Scientist: The target is DhaM, the dihydroxyacetone kinase phosphoryl donor subunit of Macrococcus armenti: MEILIVSHSEDVAKGTKVLLEQMAKDVVVKTTGGINGEIGTSIDDIIEMFDSVEGEAICFYDIGSSKMNIEMALEMNDYSNIHIAHYPVLEGAFLASVESILGKNTDEIFESLAQNFKEKIK

The starting nanobody, numbered sequentially along its chain, is: QVQLQESGGGLVQPGGSLRLSCIASGRTSYIIFSGWFRQVPGKERTFVSGIFAQNNTQYYVNSVKGRFTISRDRAKNTVYLQMNSLKPEDTAVYYCAAIDLSELVAYWGQGTQVTVSS

Folding the sequences together gives this model.
């Protein structure tokens, strides 16, 4: 199972990945963020990341513009294996990473996310 | 700017018990997760147990479930790992870790040796 992070900031996305990999060495973490060294998200980069996923994935995002680009990417291709989490990106991705190394599936992880965090406004 | 100090390791017979302690000092108010990892020489450090600060949710790898218990004393900034029914395969250096997501950093202790031998 893979953890995906879409952030408007390249540094936040990469920093989160490095931290998660220290804690959950067997969890695959993929990130995208920033546009030419500036704040933003690229739908093409999101599609490239989604296309690279093997198996099931949970995708976290930071802000509404990242969410909009994710939603557009989901409309362009069949990504039924990619589950979008509307929960705090750092705390949620960390919890998901811990539960993934413990062998929980996506349904179980979403139950834990809902129990631990308030869902973002869609 | 968090320092972690482990204690409680040692030599014990199979079936014995040890209690590990991890005392945190410095700016601990942003720690969201604390836990224990272990490392056998020549192998990667692996997760053993952790506790989520917000709601005290506890996590254990399957090989230690029912034998190990993690707990926390907030007043003392201390995380404990009670290790019962110890087996030779539990022999490792045990490291305490604390996660600060606001700075995207993990803090690590120096490690404490646990040896389970007949």
């Amino acid at each position: 199972m893979e953890i995906l992070i879409v952030s408007h900031s390249e540094d936040v996305a990469k920093g989160t990945k490095v931290l998660l990999e220290q804690m959950a060495k067997d969890v695959v973490v993929k990130t995208t963020g920033g546009i030419n060294g500036e704040i933003g998200t690229s739908i093409d980069d999101i599609i490239e990341m989604f296309d690279s996923v093997e198996g099931e994935a949970i995708c976290f995002y930071d802000i509404g513009s990242s969410k909009m680009n994710i939603e557009m990417a989901l409309e362009m291709n069949d990504y039924s294996n990619i589950h979008i989490a509307h929960y705090p990106v750092l705390e949620g991705a960390f919890l998901a990473s811990v539960e993934s190394i413990l062998g929980k599936n996506t349904d179980e992880i979403f139950e834990s996310l809902a129990q631990n965090f308030k869902e973002k406004i869609k | 700017q968090v320092q972690l100090q482990e204690s409680g390791g040692g030599l014990v017979q199979p079936g014995g018990s040890l209690r590990l302690s991890c005392i945190a000092s410095g700016r601990t108010s942003y720690i969201i997760f604390s836990g224990w990892f272990r490392q056998v020489p020549g192998k990667e450090r692996t997760f053993v147990s952790g506790i989520f600060a917000q709601n005290n949710t506890q996590y254990y790898v399957n090989s230690v479930k029912g034998r190990f218990t993690i707990s926390r004393d907030r007043a003392k900034n201390t995380v404990y790992l009670q290790m019962n029914s110890l087996k030779p395969e539990d022999t490792a250096v045990y490291y305490c870790a604390a996660i600060d997501l606001s700075e995207l950093v993990a803090y690590w202790g120096q490690g404490t040796q646990v040896t389970v031998s007949s």

Colleague: All structures and binding effects here are computed, and none has been tested experimentally.

Scientist: What happens with the binder edits Ile32 to Ala and Phe33 to Met?

Colleague: Computed binding goes down. In CDR1, Ala32 loses target Phe94, while Met33 keeps it but loses target Val98. The smaller side chains probably cover this hydrophobic patch less well.

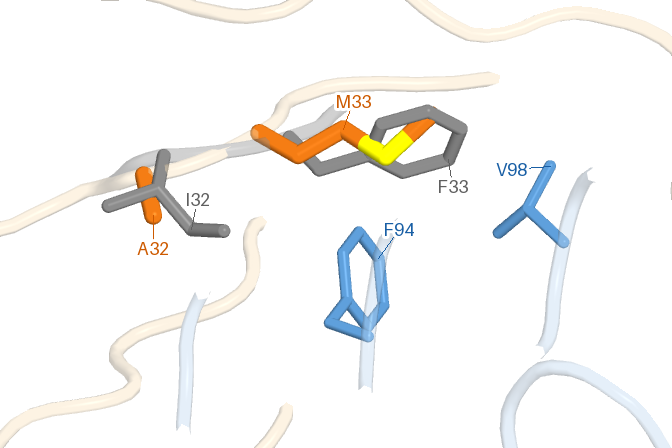
Ile32 to Ala and Phe33 to Met near target Phe94 and Val98, with old side chains gray, new ones orange and target residues blue. Each close-up shows one of several predicted models, with close polar atoms joined by dashes; the text follows the consensus of the predictions, so the two can differ.

Scientist: And Asn55 to Thr with Ile99 to Leu?

Colleague: The modelled interaction gets weaker. Thr55 keeps the hydrogen bond to target Asn116, but Leu99 in CDR3 loses target Met23. Other contacts appear, so the cause is unclear.

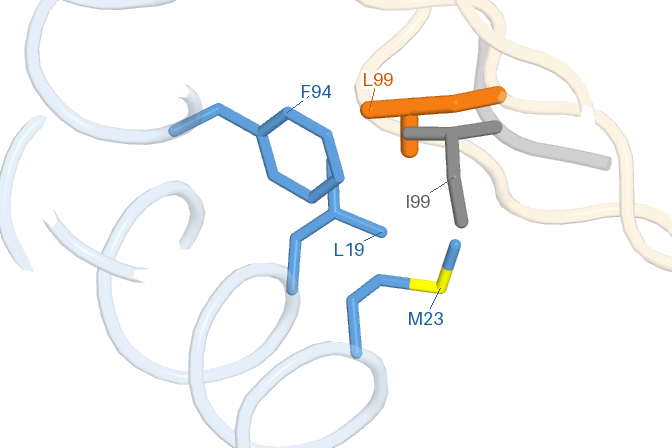
Ile99 to Leu beside target Leu19, Met23 and Phe94.

Scientist: What about Phe52 to Leu, Gln54 to Ser, Ile99 to Val and Leu104 to Ala?

Colleague: Computed binding drops sharply, and the binder cannot be placed reliably. Leu104 normally rests against target Gly15 and Leu90, so trimming it may cost packing.

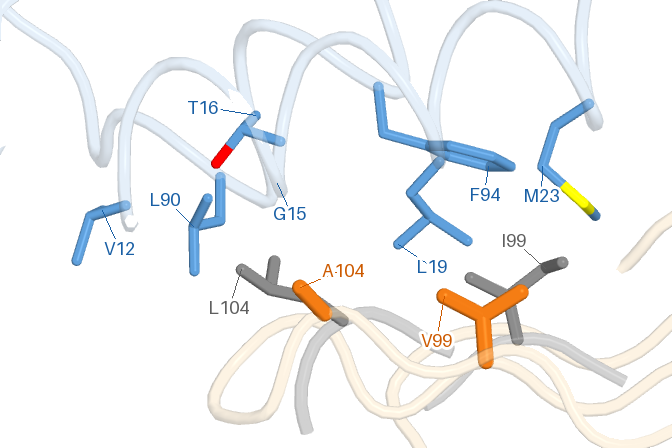
Leu104 to Ala and Ile99 to Val near target Gly15, Leu19, Met23 and Leu90.

Scientist: Phe52 to Lys, Leu101 to Tyr, Val105 to Trp and Ala106 to Asp?

Colleague: This is expected to be a much weaker binder, with no dependable bound structure. Two new charges and two bulky rings may fit poorly on the largely nonpolar surface around target Leu19 and Phe94.

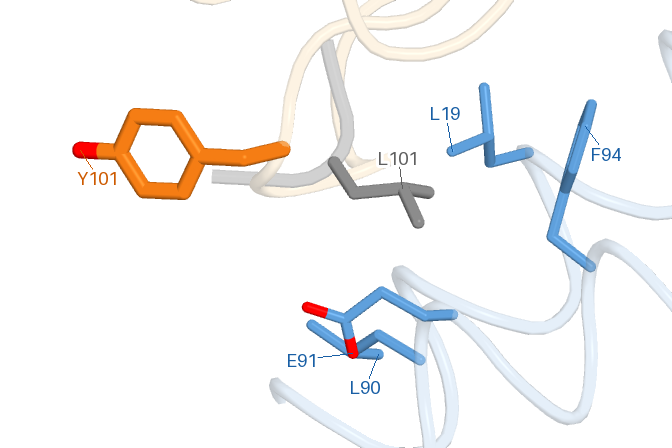
Leu101 to Tyr, overlaid on the earlier pose, near target Leu90 and Glu91.

Scientist: How about Tyr59 to Pro, Ile99 to Tyr, Leu101 to Phe and Ala106 to Asp?

Colleague: The modelled interaction gets far weaker, and its geometry is uncertain. Tyr59 in CDR2 covers target Val98, Glu99 and Leu102 and hydrogen-bonds to Glu99. Proline cannot offer that bond and may distort the backbone.

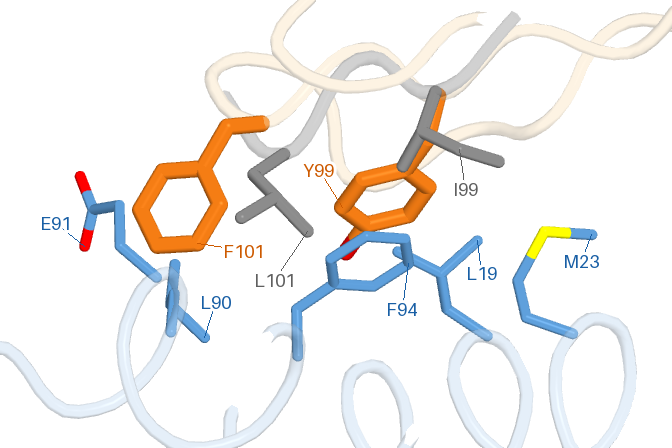
Ile99 to Tyr and Leu101 to Phe, overlaid on the earlier pose, near target Met23, Leu90 and Phe94.

Scientist: Asn55 to Gln with Tyr59 to Val?

Colleague: Computed binding falls steeply, leaving no trustworthy placement. Both original residues hydrogen-bond to the target. Valine lacks the hydroxyl, and the longer glutamine may misalign with target Asn116.

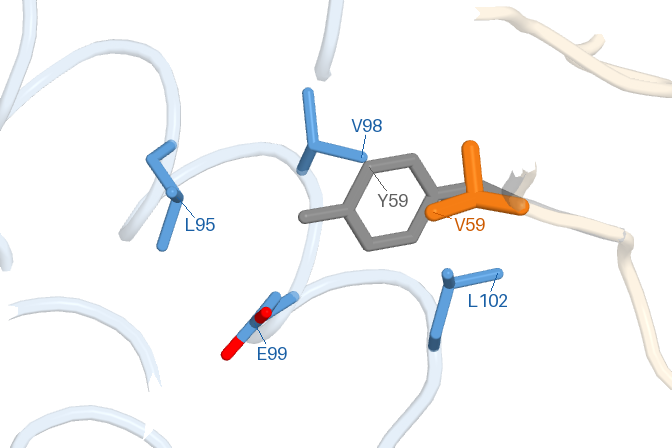
Tyr59 to Val, overlaid on the earlier pose, near target Val98, Glu99 and Leu102.

Scientist: What follows from Ile32, Phe33 and Ile99 each to Leu, plus Gln54 to His?

Colleague: A much weaker binder is expected. All three leucines replace residues touching target Phe94, suggesting that shape matters as well as hydrophobicity, though the new contacts are too uncertain to read.

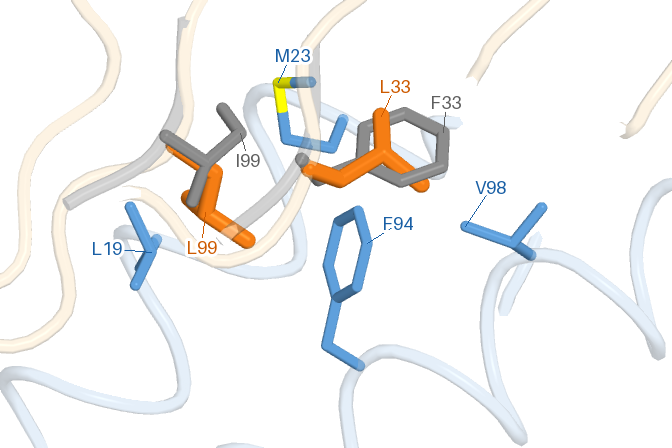
Ile99 to Leu and Phe33 to Leu near target Met23, Phe94 and Val98.

Scientist: And Leu101 to Phe with Ala106 to Ser?

Colleague: Computed binding goes down. Phe101 still meets target Leu90 and Glu91, and Ser106 adds a hydrogen bond to target Gln22, so the contacts do not explain the decline.

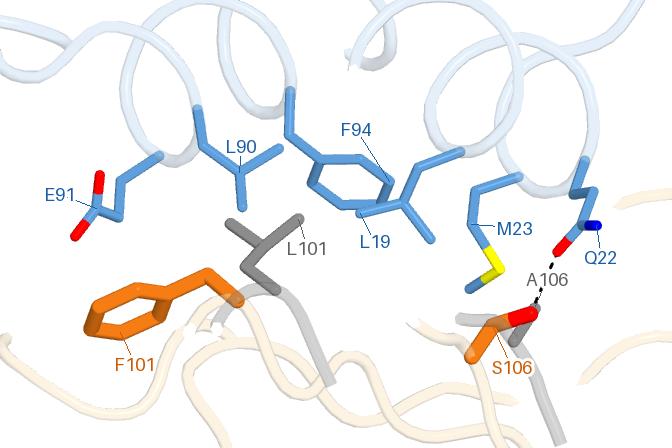
Leu101 to Phe and Ala106 to Ser near target Gln22, Leu90 and Glu91.

Scientist: What about Ile32 to Phe, Ala53 to Val, Thr57 to Gln and Ile99 to Val?

Colleague: Computed binding goes up sharply, and all four edits enter the working design. The larger Phe32 reaches target Glu91 as well as Phe94. Gln57 hydrogen-bonds to target Asn116, which threonine only grazed. Val99 retains target Leu19, Met23 and Phe94, while Val53 makes no lasting contact. The added reach may help, but no edit can be credited alone.

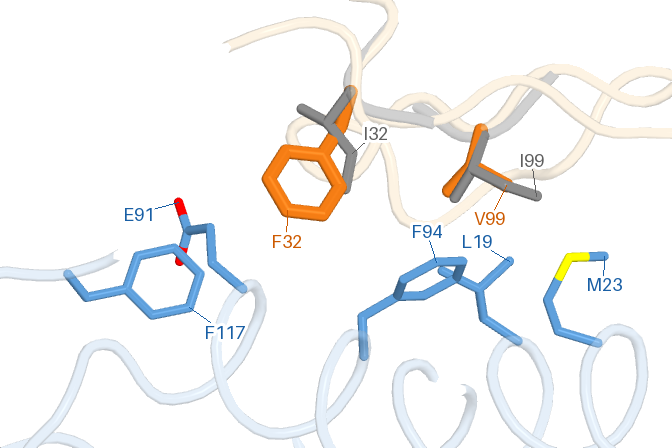
Ile99 to Val and Ile32 to Phe near target Leu19, Met23, Glu91 and Phe94.

Scientist: From there, Tyr59 to His, Leu101 to Val, Leu104 to Ala and Ala106 to Thr?

Colleague: The modelled interaction weakens greatly. His59 loses the hydrogen bond to target Glu99, Ala104 only brushes target Gly15 and Leu90, and binder Val99 and Trp108 lose target Met23. A new bond from Thr106 to target Gln22 apparently cannot compensate.

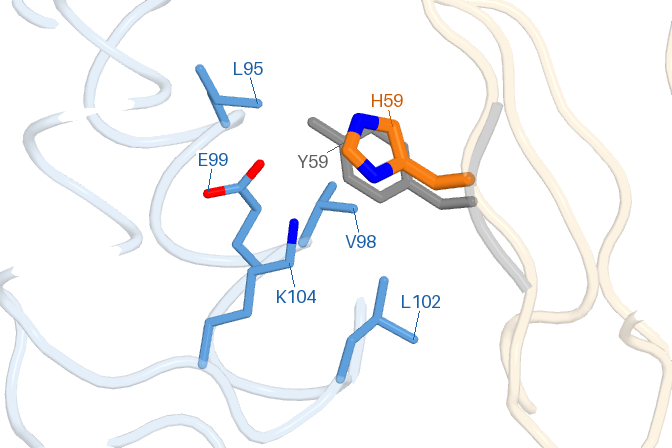
Tyr59 to His beside target Val98, Glu99 and Leu102.

Scientist: Gln54 to Ser with Leu101 to Phe?

Colleague: This step is expected to give a weaker binder. Neither residue at 54 holds a target contact. Phe101 trades target Leu90 for Leu19 and Phe94, and its rigid ring may fit less well than leucine.

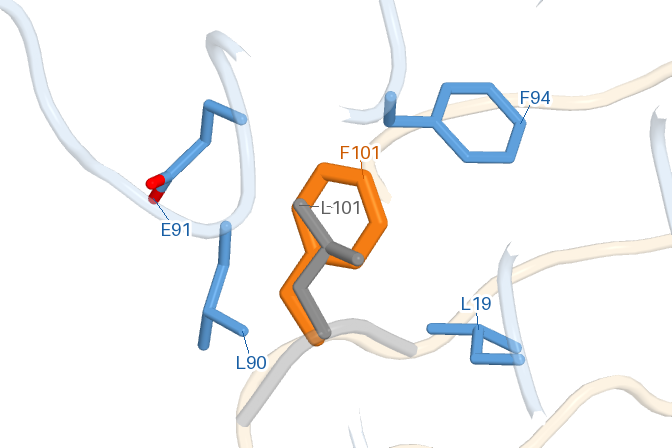
Leu101 to Phe among target Leu19, Leu90, Glu91 and Phe94.

Scientist: What if Phe32 goes back to Ile, with Leu104 to Met?

Colleague: Computed binding goes far down. Ile32 loses target Glu91 and Phe94, whereas Met104 keeps target Gly15 and Leu90. That points toward the missing ring, without isolating it.

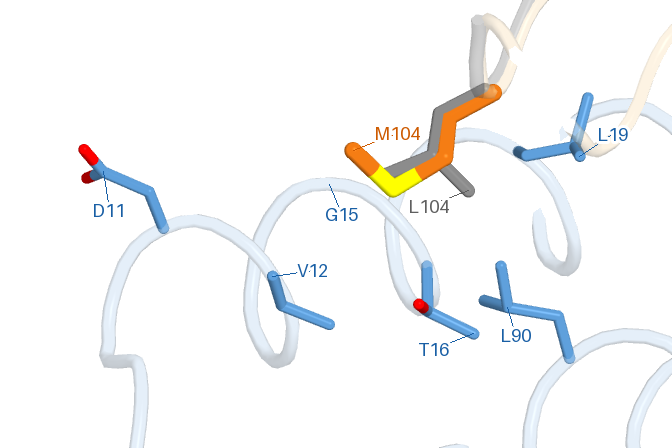
Leu104 to Met beside target Gly15 and Leu90.

Scientist: Phe32 to Lys, Phe52 to Met, Asn55 to Leu and Val99 to Met?

Colleague: The modelled interaction gets weaker. Lys32 gives up target Glu91 and Phe94. Binder Phe52 lies against target Phe94 and Leu95 in the working design, and methionine keeps only Phe94. Leu55 swaps its hydrogen bond for packing against target Asn116 and Phe117, while Met99 keeps valine's partners.

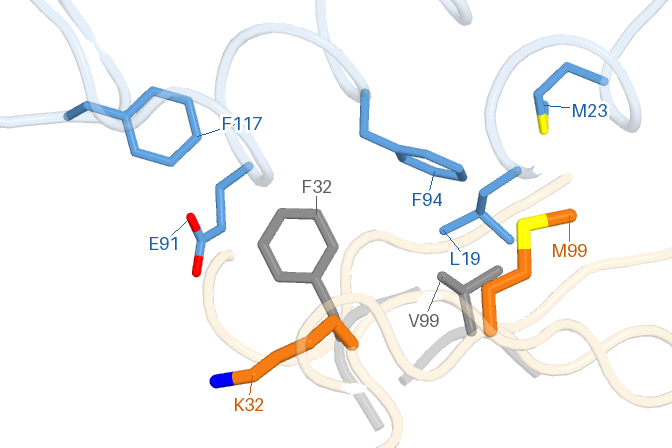
Val99 to Met and Phe32 to Lys near target Met23, Glu91 and Phe94.

Scientist: How does Gln57 to Gly with Leu101 to Phe fare?

Colleague: It is expected to bind much more weakly. Gly57 loses the bond to target Asn116 and may loosen CDR2, while Phe101 retains target Leu90 and Glu91.

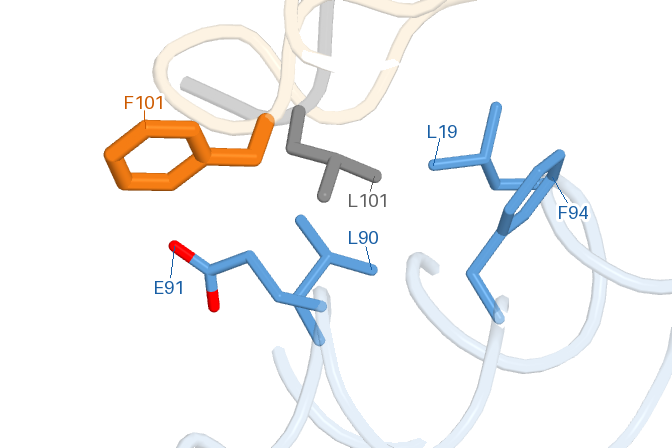
Leu101 to Phe beside target Leu90 and Glu91.

Scientist: And Gln57 to Gly and Leu101 to Phe, together with Leu104 to Ala and Ala106 to Ile?

Colleague: Computed binding goes down against the working design, though less severely. Target Asn116 again loses its bond to position 57, Phe101 leaves target Leu90, and Ala104 leaves target Gly15. Ile106 settles against target Leu19 and Gln22, possibly offsetting some of the loss.

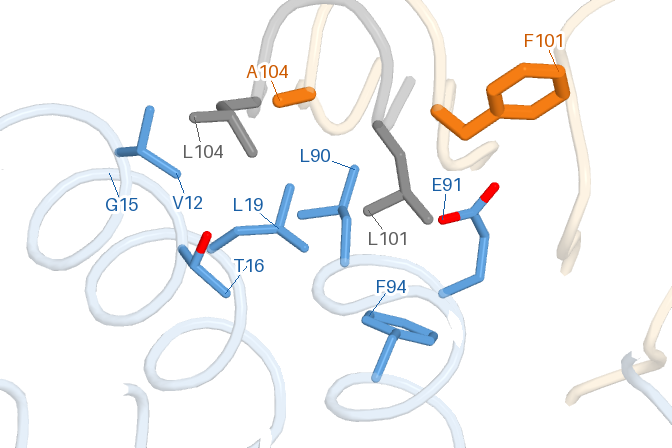
Leu104 to Ala and Leu101 to Phe near target Gly15, Leu90 and Glu91.

Scientist: Phe33 to Tyr with Gln57 to Leu?

Colleague: The modelled interaction gets stronger, and both edits join the working design. The contacts do not readily explain why. Tyr33 keeps target Phe94 but loses Val98, and Leu57 merely skims target Leu95 and Asn116, without the hydrogen bond. Binder Ala106 does gain packing against target Met23.

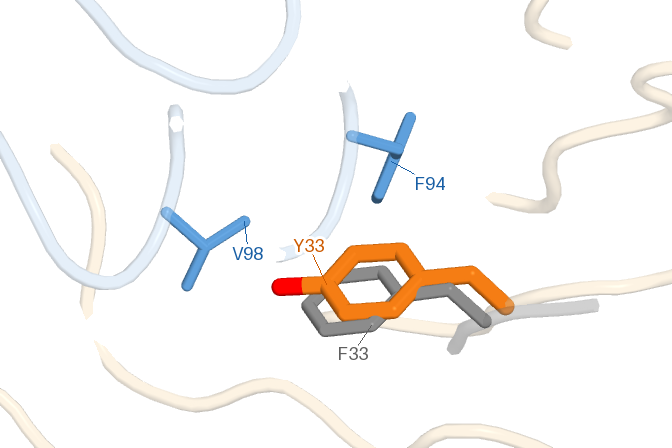
Phe33 to Tyr beside target Phe94 and Val98.

Scientist: What about Phe52 to Tyr with Leu101 to Ser?

Colleague: Computed binding declines. Tyr52 keeps its packing and adds hydrogen bonds to the backbone of target Glu91 and Leu95, but the small, polar Ser101 scarcely reaches target Leu90 and Glu91. That loss may outweigh the new bonds.

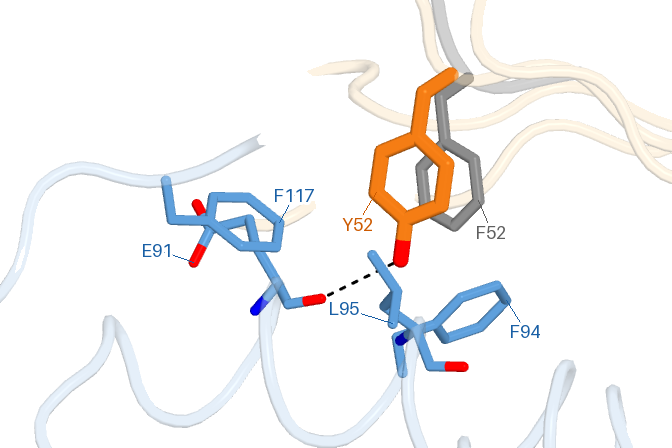
Phe52 to Tyr beside target Glu91, Phe94 and Leu95.

Scientist: Tyr33 to Gln, Phe52 to Tyr, Asn55 to Arg and Leu104 to Ile?

Colleague: A far weaker binder is expected, with no reliable pose. The edits may disturb ring packing at target Phe94, the bond to target Asn116, or Leu104's fit against target Gly15, Thr16 and Leu90.

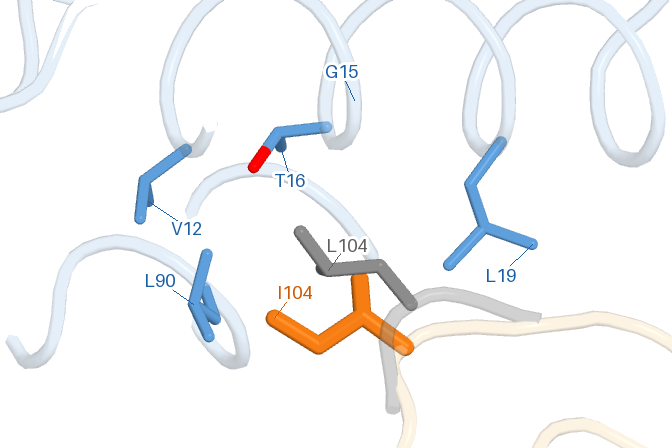
Leu104 to Ile, overlaid on the earlier pose, near target Gly15, Thr16 and Leu90.

Scientist: And Phe52 to Lys with Val105 to Pro?

Colleague: The modelled interaction gets much weaker, and the binder's position is unresolved. Lysine would put a charge against hydrophobic target Phe94 and Leu95. Val105 only grazes target Leu19, but proline could reshape CDR3.

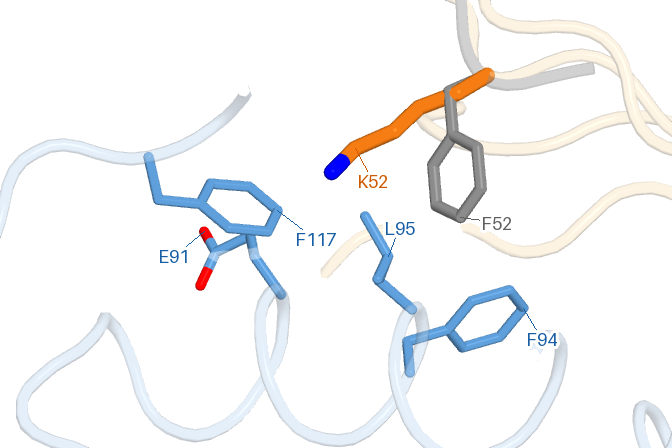
Phe52 to Lys, overlaid on the earlier pose, near target Phe94 and Leu95.

Scientist: Which design comes out best?

Colleague: The one carrying Ile32 to Phe, Phe33 to Tyr, Ala53 to Val, Thr57 to Leu and Ile99 to Val. Its interface is confidently modelled, and it is expected to bind far more strongly than the start: QVQLQESGGGLVQPGGSLRLSCIASGRTSYIFYSGWFRQVPGKERTFVSGIFVQNNLQYYVNSVKGRFTISRDRAKNTVYLQMNSLKPEDTAVYYCAAVDLSELVAYWGQGTQVTVSS

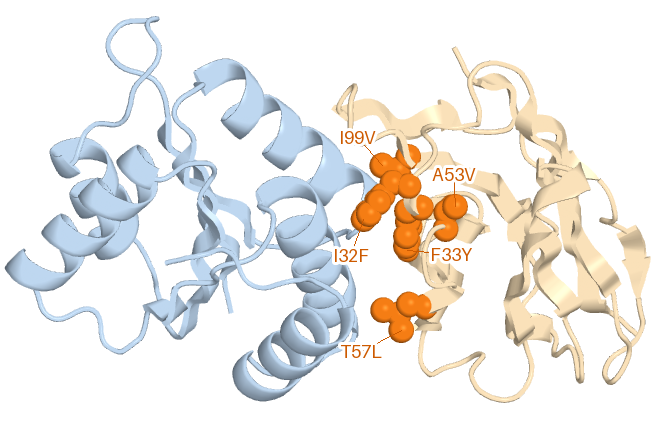
The final complex, with the target pale blue, the binder pale orange and side chains that differ from the start as orange spheres.

Scientist: So what does this target want from a binder?

Colleague: The predictions favor well-fitted hydrophobic cover for its helices. Aromatic rings at binder positions 32, 33 and 52 gather around target Phe94. In CDR3, compact Val99 meets target Leu19, Met23 and Phe94, while Leu101 and Leu104 cover target Leu90. Framework Phe37 and Trp108 rest on target Met23, and framework Phe47 on target Leu102.

The favored design also keeps polar links from binder Asn55 to target Asn116 and binder Tyr59 to target Glu99, plus a salt bridge from binder Glu44 to target Lys25. Position 57 can do without its hydrogen bond.

The predictions discourage shrinking Leu101 or Leu104, putting a ring at 101 or glycine at 57, replacing Phe32 or Tyr59, and adding charges or prolines to the binding loops. Since every step combines edits, these preferences are inferences, and an extra hydrogen bond is no guarantee of stronger computed binding.